Engineer: The target is a Micrococcaceae protein containing an RNA polymerase sigma-70 region 4 domain: MTLHVTAVRDGRFWFVTSDDIENFYTQARNLAEIPVMARDLASQLTGRPESDFNVEVSIDTPEVTAHLLEAAALAAKAEELKAESARERRAAALVLRRQGVTVRDIGTVLGVSHQRAQQLVSR

The starting design is a 92-residue minibinder: MSAEELYEELAELLMEKPPAVRKAMLSYVEMGGNKELLEEIKSMSDEEVVELFINALSDKGPKQREFMLKKFGGVSEEFIEEFREIAEKLFQ

Here is the predicted structure of the unmutated complex.
């Protein structure tokens, strides 16, 4: 049986609850203790052996989660801005190509190798 | 306030809701499988059950302490706020 438990920080402890078994709650000093504590309690409450339970731990840290979501949003914005910068650099290379500037000189103007300049103007 | 005064204040608060505290304590002991203690609690006075409950809280975190009262005692949020204020000072 898969036993889903939720752990939340509670002073010096992790407070552990589950909806899979009625009146299921316990505490652990560290995350590594959670599966052991959870199986022991599940066995006590159901009369089933501890080996019947596979524990899946979800850690409920909403402030941490909020920061991680914001970090992911900022990373997505950074990727979008990098793509926009790349499009402008290509546009600059194409202006120079249209004026008859050599790929070598395009590379000099853009501060890239002539190989990279060739890539910018070929697509 | 001293630890003794805080303990007495918490006991007085919990004595406002003896059935709630008894239900919370029974649920906790039943979960632990201590059949002898479950039988003993049936003959305990409300004062004795409150003392037992306070002692059980001494090694619990603040969220677990409130969970035990909210889930099994069925007390109001106002009662929980009073409980929290005293317990946080007592159990630092």
């Amino acid at each position: 049986m898969t036993l889903h438990v939720t752990a939340v920080r509670d002073g010096r402890f992790w407070f552990v609850t589950s909806d899979d078994i009625e009146n299921f709650y316990t505490q652990a000093r560290n995350l590594a203790e959670i599966p052991v504590m959870a199986r022991d309690l599940a066995s006590q409450l159901t009369g089933r052996p501890e080996s019947d339970f596979n524990v899946e731990v979800s850690i409920d840290t909403p402030e941490v989660t909020a920061h991680l979501l914001e970090a992911a949003a900022l990373a997505a914005k950074a990727e979008e801005l990098k793509a926009e910068s790349a499009r402008e650099r290509r546009a600059a290379a194409l202006v120079l190509r249209r004026q008859g500037v050599t790929v070598r000189d395009i590379g000099t103007v853009l501060g890239v190798s002539h190989q990279r300049a060739q890539q910018l103007v070929s697509r | 306030m001293s630890a003794e005064e805080l303990y007495e204040e918490l006991a007085e608060l919990l004595m406002e809701k003896p059935p709630a505290v008894r239900k919370a304590m029974l649920s906790y002991v039943e979960m632990g499988g201590n059949k002898e203690l479950l039988e003993e609690i049936k003959s305990m006075s409300d004062e004795e059950v409150v003392e037992l409950f306070i002692n059980a809280l001494s090694d619990k975190g603040p969220k677990q302490r409130e969970f035990m009262l909210k889930k099994f005692g069925g007390v109001s949020e106002e009662f929980i706020e009073e409980f929290r204020e005293i317990a946080e000072k007592l159990f630092q």

Where does it sit?

Analyst: On target strands bearing F15, Y25 and Q27, beside loop residues D10 and N23 and a helix bearing L41, Q44 and L45. Every structure and binding effect here is computed, not measured.

Engineer: Binder K63 touches target V8 and hydrogen-bonds to R9 and D10, while binder F72 grazes target N23. Is K63W with F72Y enhancing, neutral or detrimental?

Analyst: Strongly detrimental in the prediction, with no reliable pose. Losing lysine's charge beside acidic D10 may matter, but neither mutation is isolated.

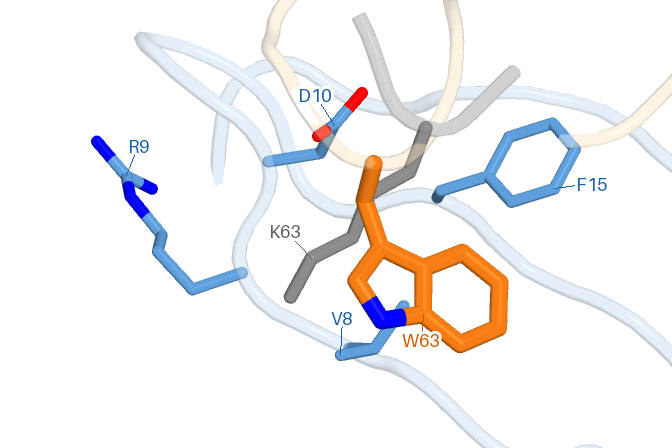
K63W beside target V8, R9, D10 and F15, with the old side chain gray, the new orange and target residues blue. Each close-up shows one of several predicted models, with close polar atoms joined by dashes; some don't hold up in repeat predictions, and the text doesn't count them.

Engineer: Binder Y28 and K71 brush target Y25 and N23, respectively. Does Y28F with K71N raise, lower or preserve binding?

Analyst: It lowers predicted binding sharply, leaving the placement uncertain. Such light contacts don't explain the loss.

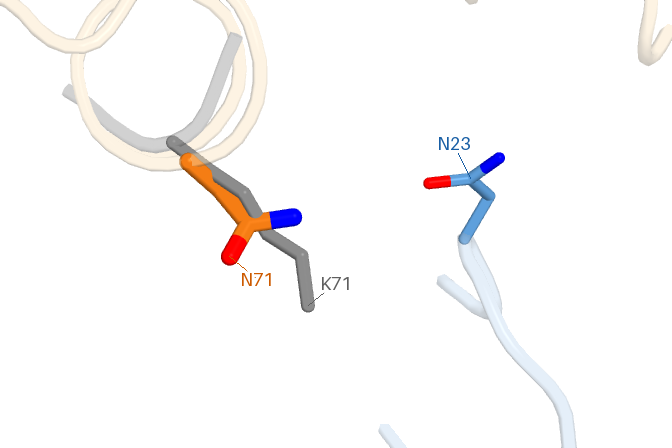
K71N beside target N23.

Engineer: Binder M31 rests against target Y25, L41 and L45. Is M31R a help, a hindrance or neither?

Analyst: A predicted help, so this variant becomes the current lead. Arginine keeps those contacts, reaches target N23 and hydrogen-bonds to Y25's backbone. Its long stem probably substitutes for methionine while its tip adds a polar anchor.

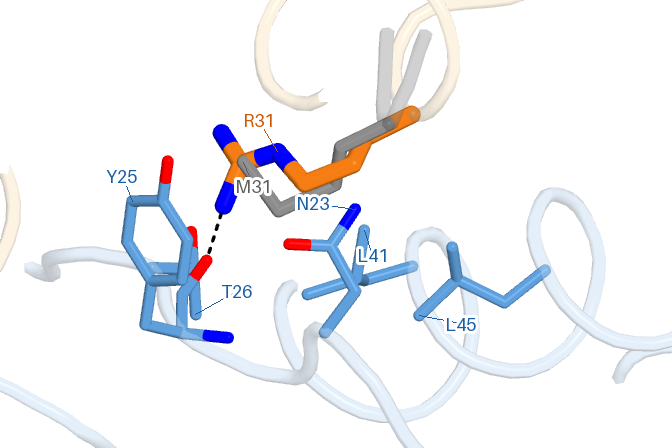
M31R among target N23, Y25, L41 and L45.

Engineer: Binder S27 hydrogen-bonds to target N23, G32 skims target Q44, and P62 lies against target D10. Is S27D, G32S and P62K together better or worse than the current lead?

Analyst: Far worse, as modelled, without a dependable pose. Losing proline's rigidity at the start of binder helix 5 is one possible cause.

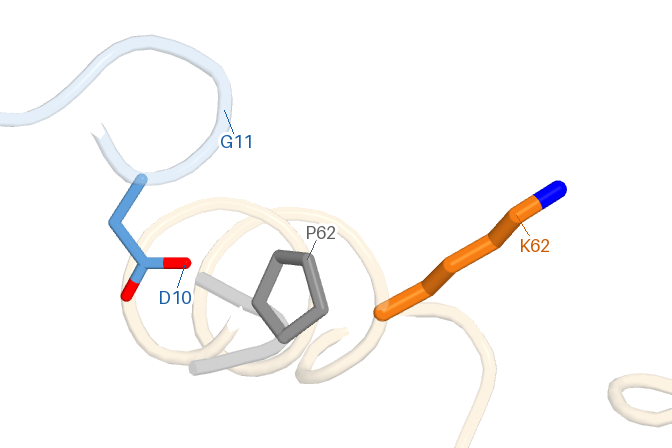
P62K overlaid on the earlier pose, near target D10 and G11.

Engineer: Binder loop residue G61 lightly meets target D10, F13 and Q27. How would you classify G61Y?

Analyst: Highly detrimental to predicted affinity. No convincing complex forms, perhaps because the loop needs glycine's flexibility or lacks room for a ring.

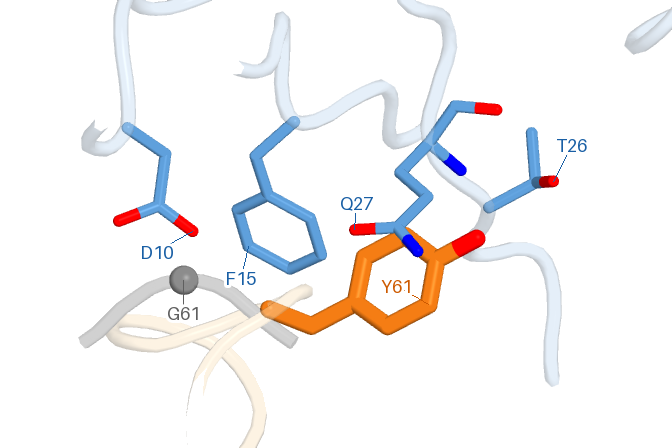
G61Y overlaid on the earlier pose, near target D10, F15 and Q27.

Engineer: Binder Y28, R31 and F67 all contact target Y25, with F67 also covering target F15 and T17. Do Y28F, R31L and F67R raise or lower binding?

Analyst: They lower computed binding greatly, and the pose is unresolved. Leucine cannot make arginine's side-chain hydrogen bond, and F67R puts charge against aromatic rings, so either could contribute.

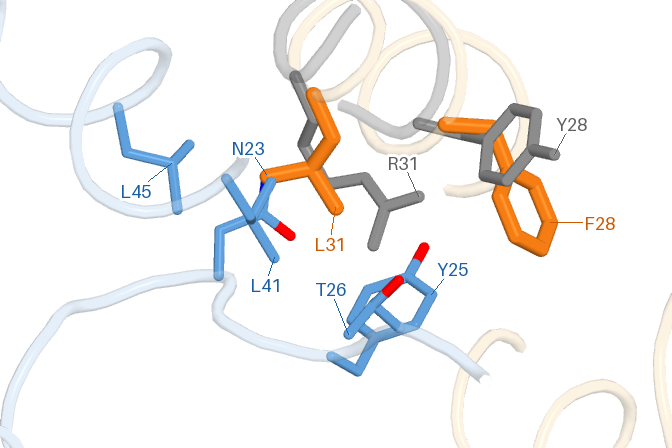
R31L and Y28F overlaid on the earlier pose, near target N23, Y25 and L41.

Engineer: What is your verdict on S27Q, R31I and K63T? The original residues hydrogen-bond to target N23, Y25, and R9 and D10, respectively.

Analyst: A predicted hindrance. Binder Q27 touches N23 without bonding, I31 keeps only its packing against Y25, and T63 bonds to D10 but loses R9. The lost bonds may outweigh threonine's new one.

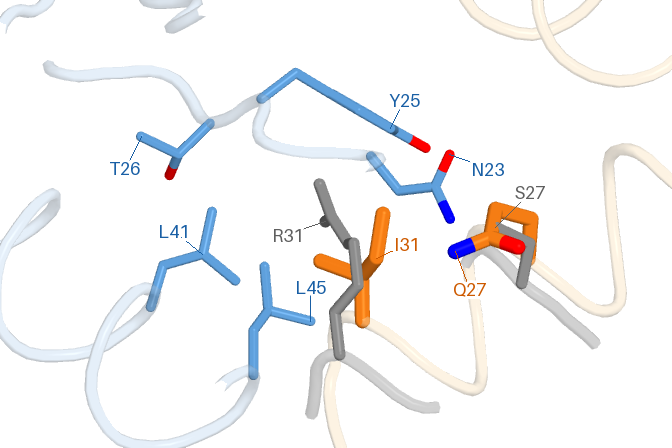
R31I and S27Q near target N23, Y25 and L41.

Engineer: Binder D59 hydrogen-bonds through its backbone to target Q27. If I order D59F, should I expect better or worse binding?

Analyst: Expect much worse, with no trustworthy pose. A backbone bond doesn't explain that, though aspartate may help shape the loop.

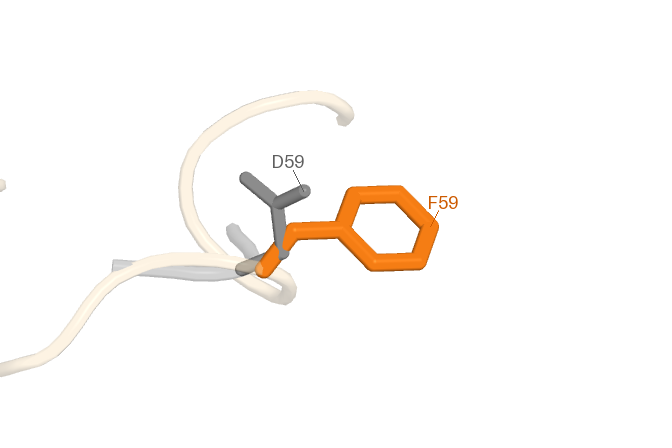
D59F, with no target residue close enough to draw.

Engineer: Classify S27Q with F67V. The serine bonds to target N23, and the phenylalanine covers target F15, T17 and Y25.

Analyst: Detrimental, by prediction. Binder Q27 makes no lasting contact, V67 loses T17, and R31 loses target N23 and L41, despite new bonds to target Q27 elsewhere. Valine may be too small, although both mutations could contribute.

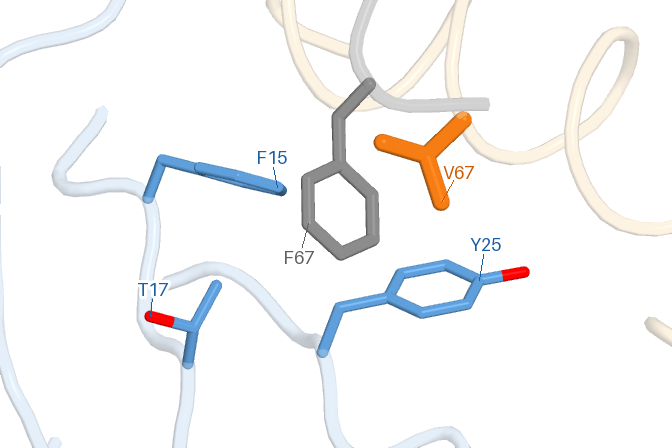
F67V against target F15, T17 and Y25.

Engineer: Does G61W, at the glycine skimming target D10, F13 and Q27, raise, lower or preserve binding?

Analyst: It lowers modelled binding steeply, with no settled placement. As with tyrosine, a bulky ring seems not to fit this loop.

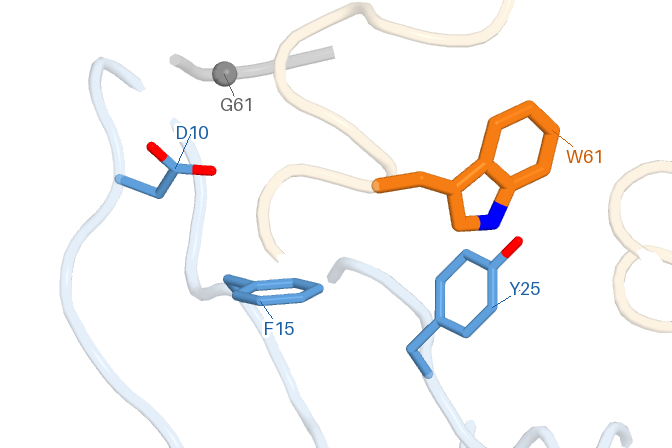
G61W overlaid on the earlier pose, near target D10, F15 and Y25.

Engineer: Binder S27 bonds to target N23 through both backbone and side chain, while F72 now lacks a steady partner. Does S27L with F72E help or hinder?

Analyst: It helps in the prediction and becomes the current lead. Leucine keeps the backbone bond and leans on N23, which binder E30 and K71 also engage, though R31 loses target L45. Binder E72 has no stable contact. The gain may come from rearrangement around N23, but neither mutation alone can be credited.

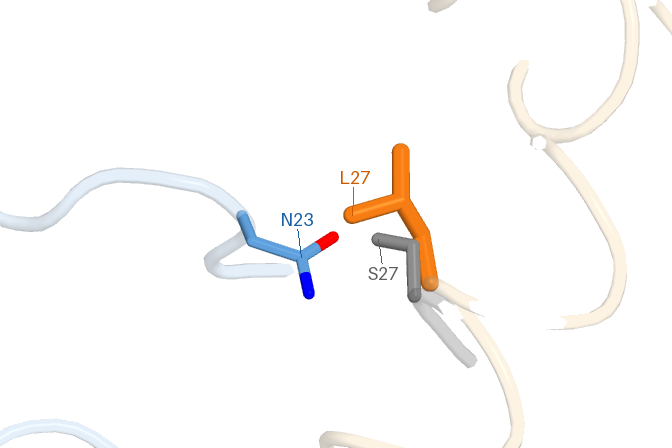
S27L beside target N23.

Engineer: Binder P19 has no persistent contact, while Q64 meets target F15 and Y25 and bonds through its backbone to D10. Is P19L with Q64Y better or worse?

Analyst: Predicted binding is far worse, with no credible pose. An altered binder helix 2 or crowding at position 64 could be responsible.

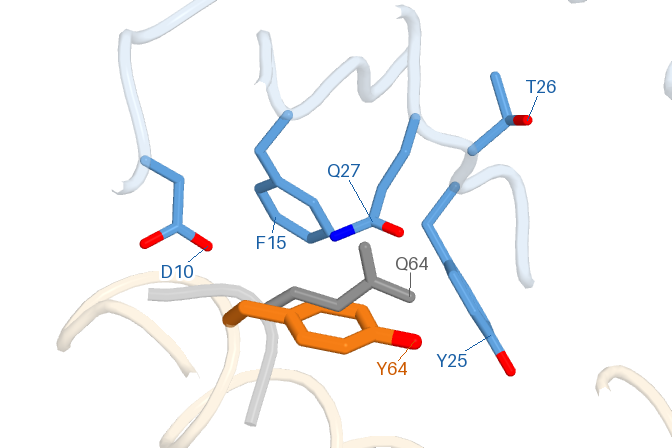
Q64Y among target D10, F15, Y25 and Q27.

Engineer: Binder Y28 sits against target Y25, and G33 grazes target Q44. Is Y28I with G33I enhancing, neutral or detrimental?

Analyst: Severely detrimental, as computed, and the placement is unclear. Isoleucine may remove useful aromatic packing at 28 or strain the loop at 33.

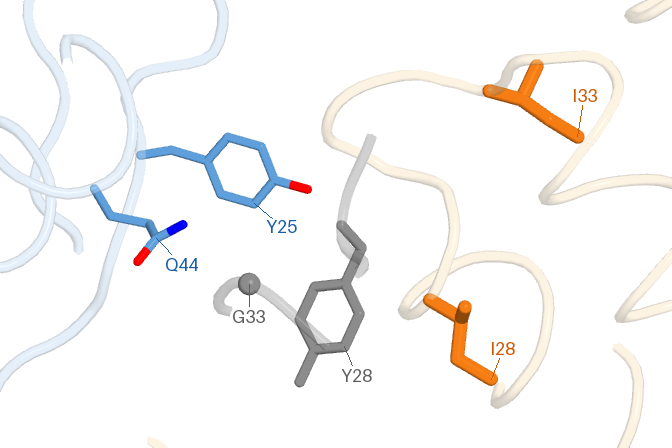
Y28I and G33I overlaid on the earlier pose, near target Y25 and Q44.

Engineer: Binder L27, R31 and K71 all touch target N23, and the latter two also touch Y25. What do L27F, R31F and K71L do to binding?

Analyst: They lower predicted binding drastically, with no reliable complex. Replacing two long, charged side chains with hydrophobic ones may suit this partly polar edge poorly.

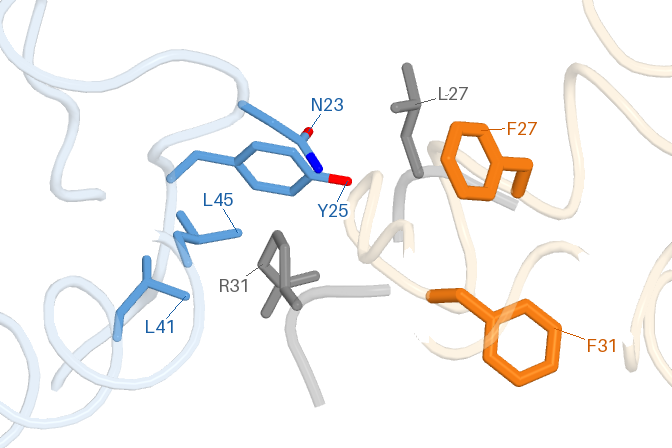
R31F and L27F overlaid on the earlier pose, near target N23, Y25 and L41.

Engineer: And your verdict on Q64Y alone, replacing the glutamine against target D10, F15 and Y25?

Analyst: A large predicted hindrance, without a dependable pose. The current lead apparently cannot accommodate the ring.

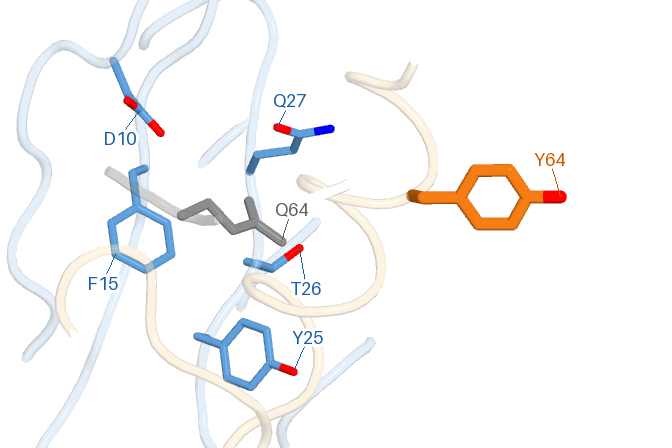
Q64Y overlaid on the earlier pose, near target D10, F15, Y25 and Q27.

Engineer: Binder L27 holds target N23, K60 brushes target Q27, and Q64 meets target D10, F15 and Y25. Is a variant with L27S, K60M and Q64Y better or worse?

Analyst: Better; predicted binding improves, making it the current lead. Binder Y64 keeps glutamine's contacts and adds target T26 and Q27, while binder S27 and M60 make only glancing contact. Binder R31 gains hydrogen bonds to target N23 and Q44, and G61 gains one to target Q27, though binder E30 and K63 each lose one. Since Q64Y alone fares badly, one or both companion mutations probably let the ring settle.

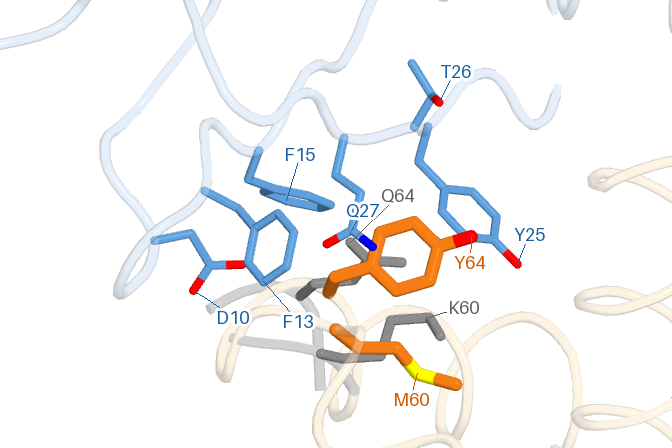
Q64Y and K60M near target F13, F15, Y25, T26 and Q27.

Engineer: Binder Y64 spans target F15, Y25, T26 and Q27. How would you classify Y64Q?

Analyst: Strongly detrimental to computed affinity. Glutamine keeps the backbone bond to target D10 and most contacts, but loses T26. Tyrosine therefore matters in this background, probably by covering the strands more broadly.

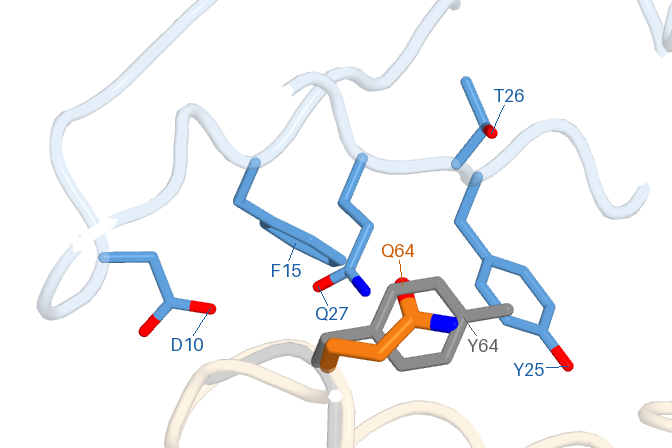
Y64Q among target D10, F15, Y25, T26 and Q27.

Engineer: Which design is best overall?

Analyst: The one carrying M31R, K60M, Q64Y and F72E, with serine restored at 27. Its predicted binding is far better than the starting design's, and its modelled interface is confident: MSAEELYEELAELLMEKPPAVRKAMLSYVERGGNKELLEEIKSMSDEEVVELFINALSDMGPKYREFMLKKEGGVSEEFIEEFREIAEKLFQ

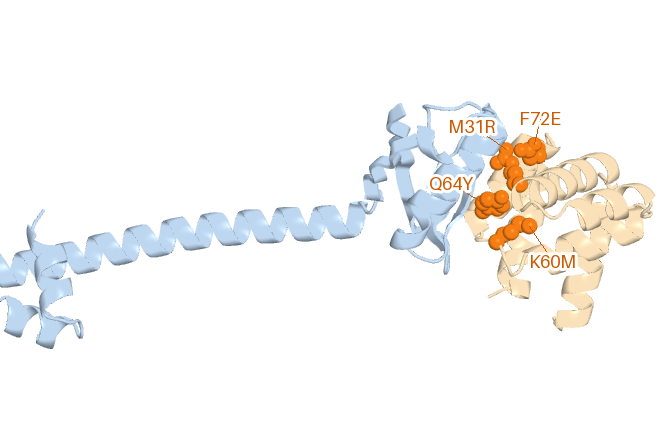
The final complex, with the target pale blue, the binder pale orange and side chains that differ from the start as orange spheres.

Engineer: What does this target want from a binder?

Analyst: The predictions favor aromatic and hydrophobic cover over target F15 and Y25, supplied by binder Y64, F67 and M68, although the tyrosine pays off only alongside S27 and M60 among these variants. They favor arginine at binder position 31, combining a long stem with hydrogen bonds to the target's backbone. Binder P62 and K63 sit against target D10, the backbones of D59 and G61 hold target Q27, and E72 ends up bonding to target N23 and Y25.

They disfavor bulky rings at binder positions 59 and 61. Variants replacing Y28, R31, P62, K63 or F67 also fare worse, but always with other mutations present, so the case for keeping each is less certain.